Designing a nanobody against an Oceanobacillus cupin domain protein

The target was a cupin domain protein from Oceanobacillus: MKLFRFDKEVGTHVSRYESDFWLSRILRTENANLQISCMHLDVDGVIGLHPATVDQLLLIMEGEGMVTGSEQKETKVSKGEGVFWEAGEWHETKSEKGMTAITIEGKGIDPGTFMKERN

The starting binder was this nanobody, numbered sequentially rather than by an antibody scheme: ELQLVESGGGLVQAGGSLTVSCAASGRTISSFIMAWSRQAPGKERELVAGISTKGGTRYADTVKGRFTISRDNAKNTLYLQMNSLKPEDTAMYYCAAYEETGISSFDYKEYWGQGTQVTVSG

Computed backbone of the complex, before any changes:
Amino acid sequence: MKLFRFDKEVGTHVSRYESDFWLSRILRTENANLQISCMHLDVDGVIGLHPATVDQLLLIMEGEGMVTGSEQKETKVSKGEGVFWEAGEWHETKSEKGMTAITIEGKGIDPGTFMKERN
Amino acid sequence: ELQLVESGGGLVQAGGSLTVSCAASGRTISSFIMAWSRQAPGKERELVAGISTKGGTRYADTVKGRFTISRDNAKNTLYLQMNSLKPEDTAMYYCAAYEETGISSFDYKEYWGQGTQVTVSG
């Protein structure tokens, strides 16, 4: 399991075309088959323990939760952070207060190309 | 199609050891995520141990440090070595395999064996 950031602080300011915003790049892929979903966890919501059959990136959009991977160590994650599980990795996600997350699933996705790793 | 047949269950005394096996046929297990699950009477089935195609393992907290999952791709067989057995380990033990049928981890196909009974006395 790897943790990443995509919040504004790790972003790059963009002024091209007279723009004014901050860009945090998440993922680039060529010819990949992807599934992208939005997950809504209410209070005490759980994404039950199961194996990742493909690589999976979970992006926390609102709220916070606790995640586990192969090390079986609960780790807190919150808004502006991403969680990456490799194919075959057993994982679980819990949220006491609820959260909203976007998942990106696919073979050979590599968020480490763009996203800053969280310690 | 993939078929899974468990064997090696039996009666064992508390503190003893046992190895259960899952023989696969029809397809090779090297491309499957594999697991052992167990079901005690009146309880829901629970994950005991899982192993990825790359050899990464996951254990239930109740068996961690006592049980070891492994696979032998040459014999097309999954193993569970159970040490320091307790009466609470008494259950039907099931072999499982997980096959991707789509892009998402929620679109996989499951294959299950018929189970092998493990009974721990004392």

All structures and changes in binding described here were computed by a model, and none was measured.

In round 1, given G50->Q in the binder's CDR2, the variant was expected to fall short of the starting design in binding the target. Glutamine put a polar side chain where there had been none, which may have demanded more room than was available. Neither design could be placed reliably on the target, so no contact explained the loss. The starting design remained the running best.

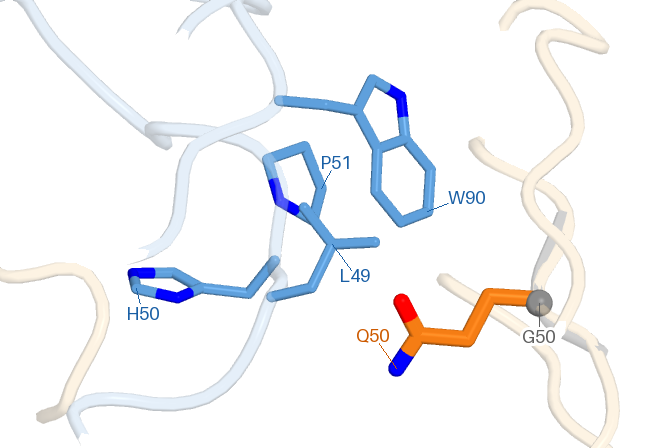
G50->Q near target L49, H50, P51 and W90, with the old binder laid onto the new pose, the old residue gray, the new one orange and the target's residues blue. These views use one predicted model apiece and draw its polar contacts as dashes; the text follows the consensus of the predictions, so the two can differ.

Round 2 made A35->L in CDR1, and recognition of the target was predicted to continue about unaltered. The replacement enlarged a small hydrophobic side chain, but the binding geometry was uncertain both before and after. Alanine stayed.

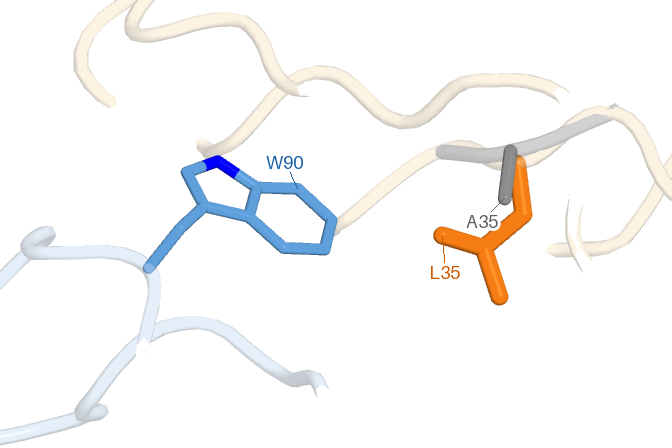
A35->L beside target W90, with the old binder laid onto the new pose.

Round 3 tried G50->K in CDR2: a worse predicted binder. Again there was no trustworthy pose to interpret. Lysine and glutamine are both long and polar, and their shared result suggested that such side chains suited this position poorly. Glycine was retained.

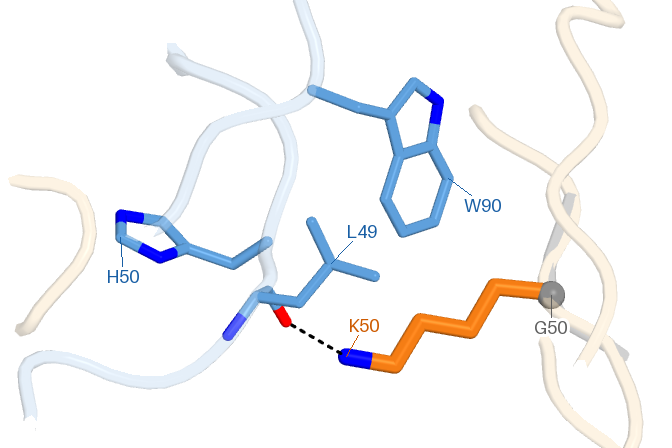
G50->K near target L49, H50 and W90, with the old binder laid onto the new pose.

In round 4, the model indicated that if S104->T were made in CDR3, binding would probably be compromised. Threonine kept the hydroxyl of serine and added a methyl group close to the backbone. That bulk may have been unwelcome, although the complex was too uncertain to show it. The replacement was dropped.

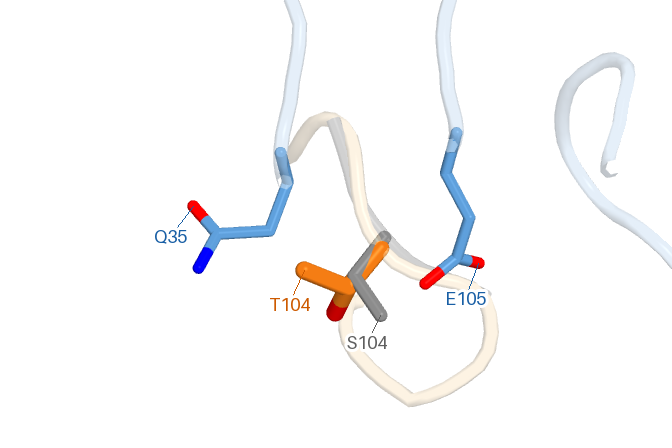
S104->T with target Q35 and E105.

Given E100->P in CDR3, the round 5 variant was expected to surpass the running best in binding. A credible pose emerged for the first time, with binder P100 resting against target T53. Proline removed a negative charge and restricted the backbone, so it may have held the loop in a shape that fitted the target. This variant became the running best.

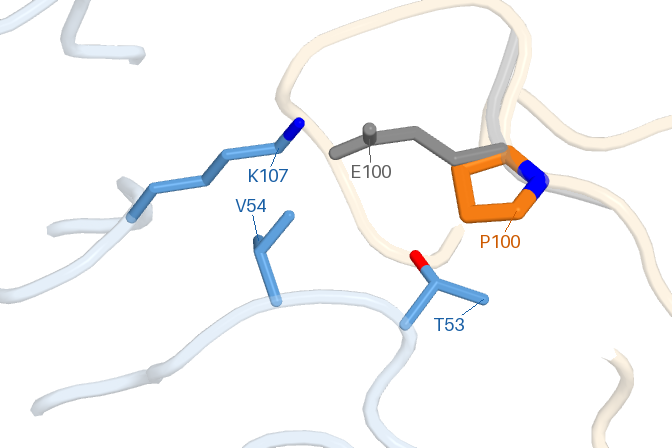
E100->P with target T53, V54 and K107.

With I103->L in CDR3 in round 6, recognition was predicted to remain much the same. Isoleucine had lain against target N33, L34, Q35 and E105, whereas leucine kept only N33 and L34. A hydrophobic side chain of the same size apparently served about as well despite its narrower reach. The running best kept isoleucine.

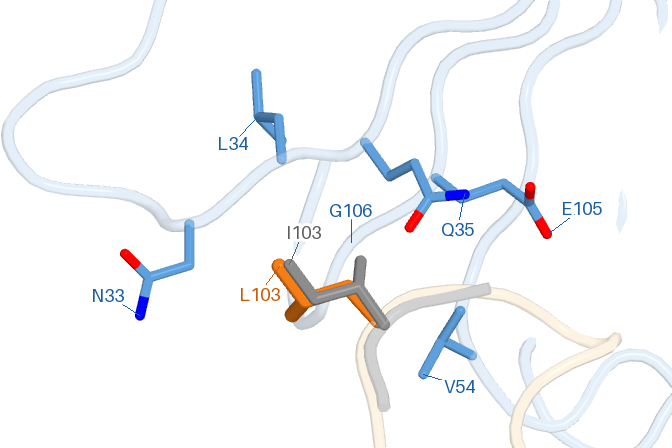
I103->L among target N33, L34, Q35, V54 and E105.

Round 7 combined A35->L, G50->N and S105->Y, one in each CDR: a far worse predicted binder. In the running best, binder A35 sat against target W90 and binder G50 grazed it. Binder S105 made hydrogen bonds to the backbone of target T53 and to target E105. The variant had no dependable pose. Crowding near W90 and loss of the small serine hydroxyl were both plausible causes, but they could not be separated, and all three replacements were discarded.

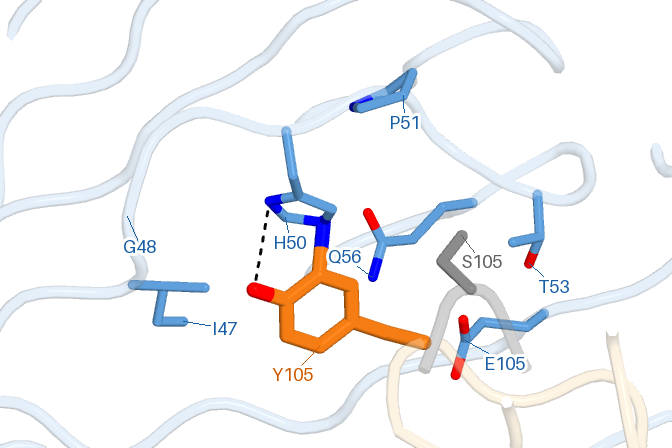
S105->Y with target H50, P51, T53, Q56 and E105.

If G50->F, P100->H and S105->N were made together, as in round 8, binding would probably be severely compromised. The model could no longer settle on a pose. This set put a large ring where binder G50 had brushed target W90, removed the proline against target T53, and replaced the serine bonded to target E105. Any of these could have contributed, and none was kept.

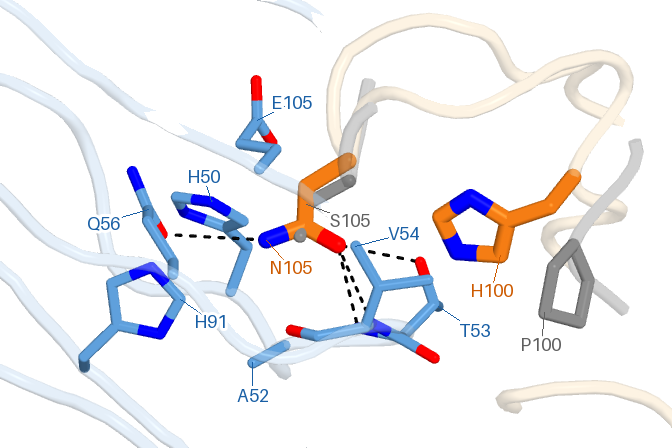
S105->N and P100->H with target H50, A52, T53, V54 and E105.

Given G50->E, I51->P and S104->V, the round 9 variant was expected to fall far short of the running best. Binder G50 and I51 had lightly touched target W90, and binder S104 had formed a hydrogen bond to target E105. Afterwards the placement was unreliable. Glutamate added bulk and charge, proline could have distorted the CDR2 backbone, and valine was branched like the threonine tried earlier. The set was rejected with no single cause established.

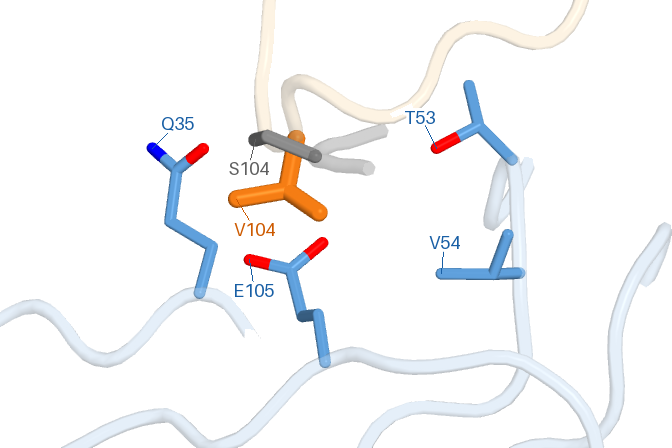
S104->V with target Q35, T53, V54 and E105.

Round 10 made I103->K in CDR3, and recognition was predicted to deteriorate. The contacts of isoleucine with target N33, L34, Q35 and E105 gave way to an uncertain pose. Lysine might have seemed a natural partner for target E105, but the result suggested that nonpolar packing mattered more here than an opposite charge. Isoleucine stayed.

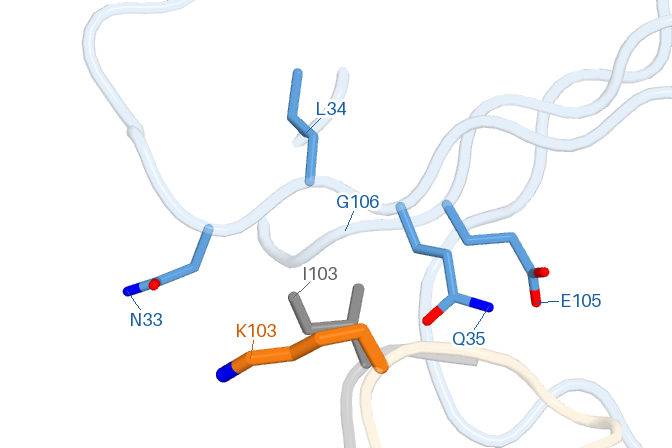
I103->K among target N33, L34, Q35 and E105.

Round 11 tried I103->N: a worse binder, by prediction. Asparagine is neutral and closer to isoleucine in length, yet it too left the complex poorly defined and was set aside. Taken with leucine and lysine, this pointed to a preference for a hydrophobic residue. Even polar target residues such as N33 and Q35 have carbon atoms against which one can pack.

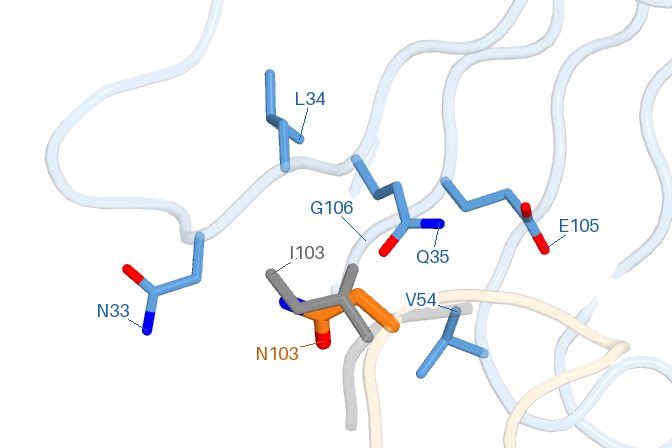
I103->N among target N33, L34, Q35, V54 and E105.

In round 12, the model indicated that if G56->L were made in CDR2, binding would probably improve. Glycine had made no lasting contact, whereas leucine reached target S70, E86 and E89, presumably covering the nonpolar portions of those residues. Framework K64 of the binder also came to rest against target Q72. The leucine was carried forward alongside P100.

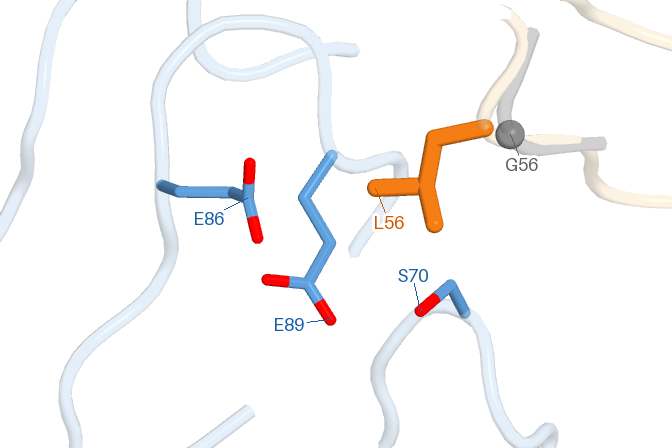
G56->L with target S70, E86 and E89.

Given L56->H, the round 13 variant was expected to bind less well than the running best. Histidine only skimmed target S70 and E86 and no longer reached E89, and the contact between binder K64 and target Q72 disappeared. A flat, polar ring seemed to fit this patch less snugly than leucine, despite the acidic neighbours. Leucine was retained.

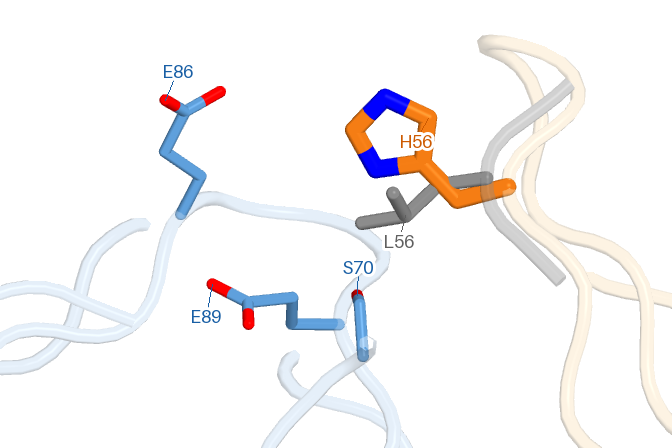
L56->H with target S70, E86 and E89.

With Y59->S in CDR2 in round 14, recognition was predicted to weaken. The hydrogen bond to target Q72 survived, since it came from the binder's backbone, but binder L56 lost its packing against target S70 and E89. The tyrosine side chain may therefore have helped to position the loop carrying L56, and it stayed in the running best.

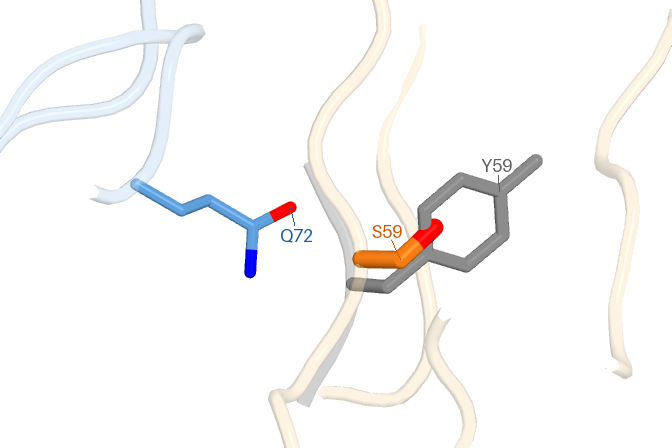
Y59->S beside target Q72.

Round 15 tried S104->A in CDR3: a better predicted binder. Alanine gave up the hydrogen bond to target E105 while keeping its backbone bond to target T53. Nearby, binder I103 exchanged target N33 for V54, binder Y108 gained contact with target P51 and T53, and binder S105 lost its bond to the backbone of T53. The smaller residue may have let the loop settle into packing worth more than the lost bonds, a reading consistent with the poorer results for designs carrying threonine or valine here. Alanine joined the running best.

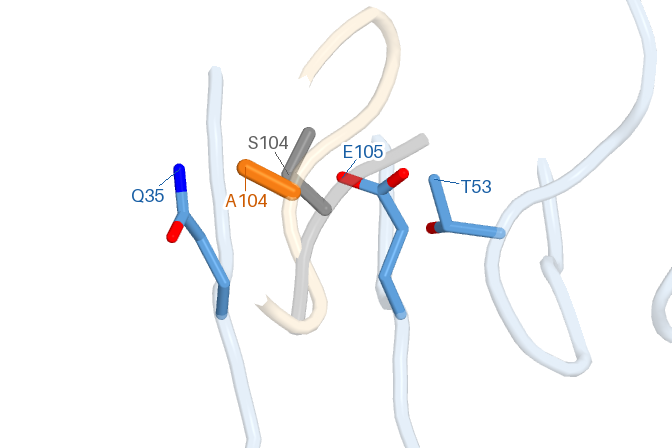
S104->A with target Q35, T53 and E105.

If L56->A were made in CDR2, as in round 16, binding would probably be greatly weakened. Alanine no longer held on to target S70, E86 or E89. Elsewhere, binder I33 lost target G88, binder K64 lost target Q72, and binder Y98 lost target W90. New contacts from binder I103 to target N33 and E105 did not compensate. Leucine appeared to support the seating of the nanobody well beyond its own patch, and it was kept.

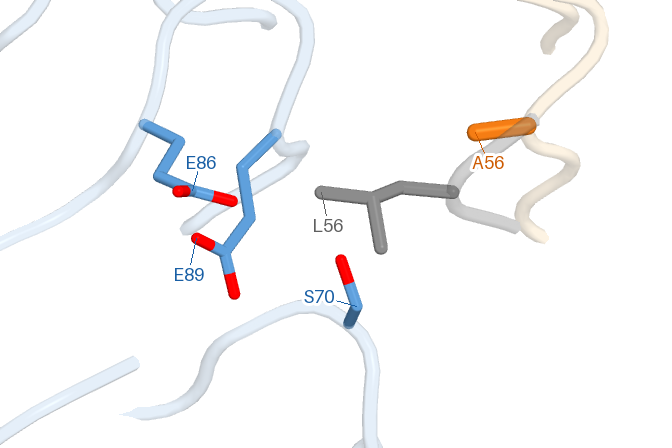
L56->A with target S70, E86 and E89.

Given I29->F, T53->Q and I103->L, one in each of the binder's CDRs, the round 17 variant was expected to surpass the running best. Binder position 29 had no persistent target contact before or after. Binder Q53 made glancing contact with target A87 and G88, where threonine had made no steady contact. Binder L103 added target N33 while preserving the packing against L34, Q35 and V54 and the backbone bond to target T53. Leucine alone had been about neutral in an earlier design, and nothing isolated the source of this gain. All three were carried forward.

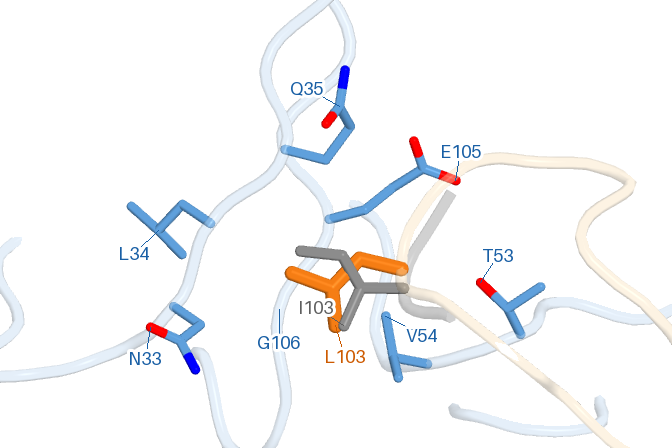
I103->L among target N33, L34, Q35, T53 and V54.

Round 18 made S52->D in CDR2, and recognition was predicted to deteriorate sharply. Aspartate still lay against target G88, as serine had, but the backbone hydrogen bond from binder T57 to target S70 was lost. A likely explanation was that a negative charge near target E86 and E89 was repelled and disturbed the loop. Serine was retained.

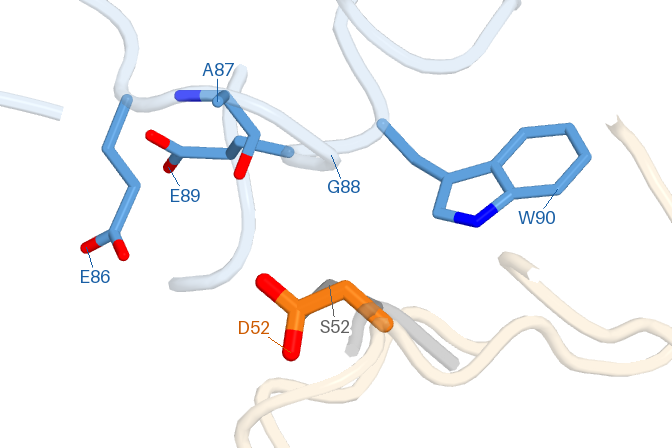
S52->D with target E86, A87, G88, E89 and W90.

The best design overall came from round 17 and carried I29->F, T53->Q, G56->L, E100->P, I103->L and S104->A. It was predicted to bind far better than the starting nanobody, with moderate confidence in the modelled interface. Its sequence was: ELQLVESGGGLVQAGGSLTVSCAASGRTFSSFIMAWSRQAPGKERELVAGISQKGLTRYADTVKGRFTISRDNAKNTLYLQMNSLKPEDTAMYYCAAYEPTGLASFDYKEYWGQGTQVTVSG

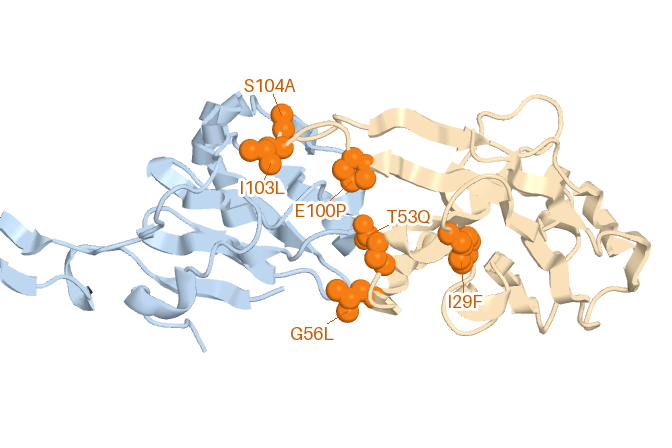
The final complex, with the target pale blue, the binder pale orange and the side chains that differ from the start as orange spheres.

In CDR3, the predictions favored proline at binder position 100 against target T53, leucine or isoleucine at 103 against target L34 and its neighbours, and a small alanine at 104 beside target Q35. Binder S105 supplied hydrogen bonds to target E105, while the aromatic binder residues Y98, F106 and Y108 together covered target H50, P51, T53 and W90, although none of these was varied on its own.

In CDR2, the predictions favored leucine at binder position 56 across target S70, E86 and E89, tyrosine at 59 apparently supporting it, neutral serine at 52 against target G88, and glycine at 50. Binder I33, A35, L47 and R58 surrounded target W90, and binder T57, R58 and Y59 formed hydrogen bonds along the target's stretch from T68 to Q72. The choices the predictions disfavored in the binder were long polar residues at 50, aspartate at 52, small residues or histidine at 56, serine at 59, polar or charged residues at 103, and branched side chains at 104.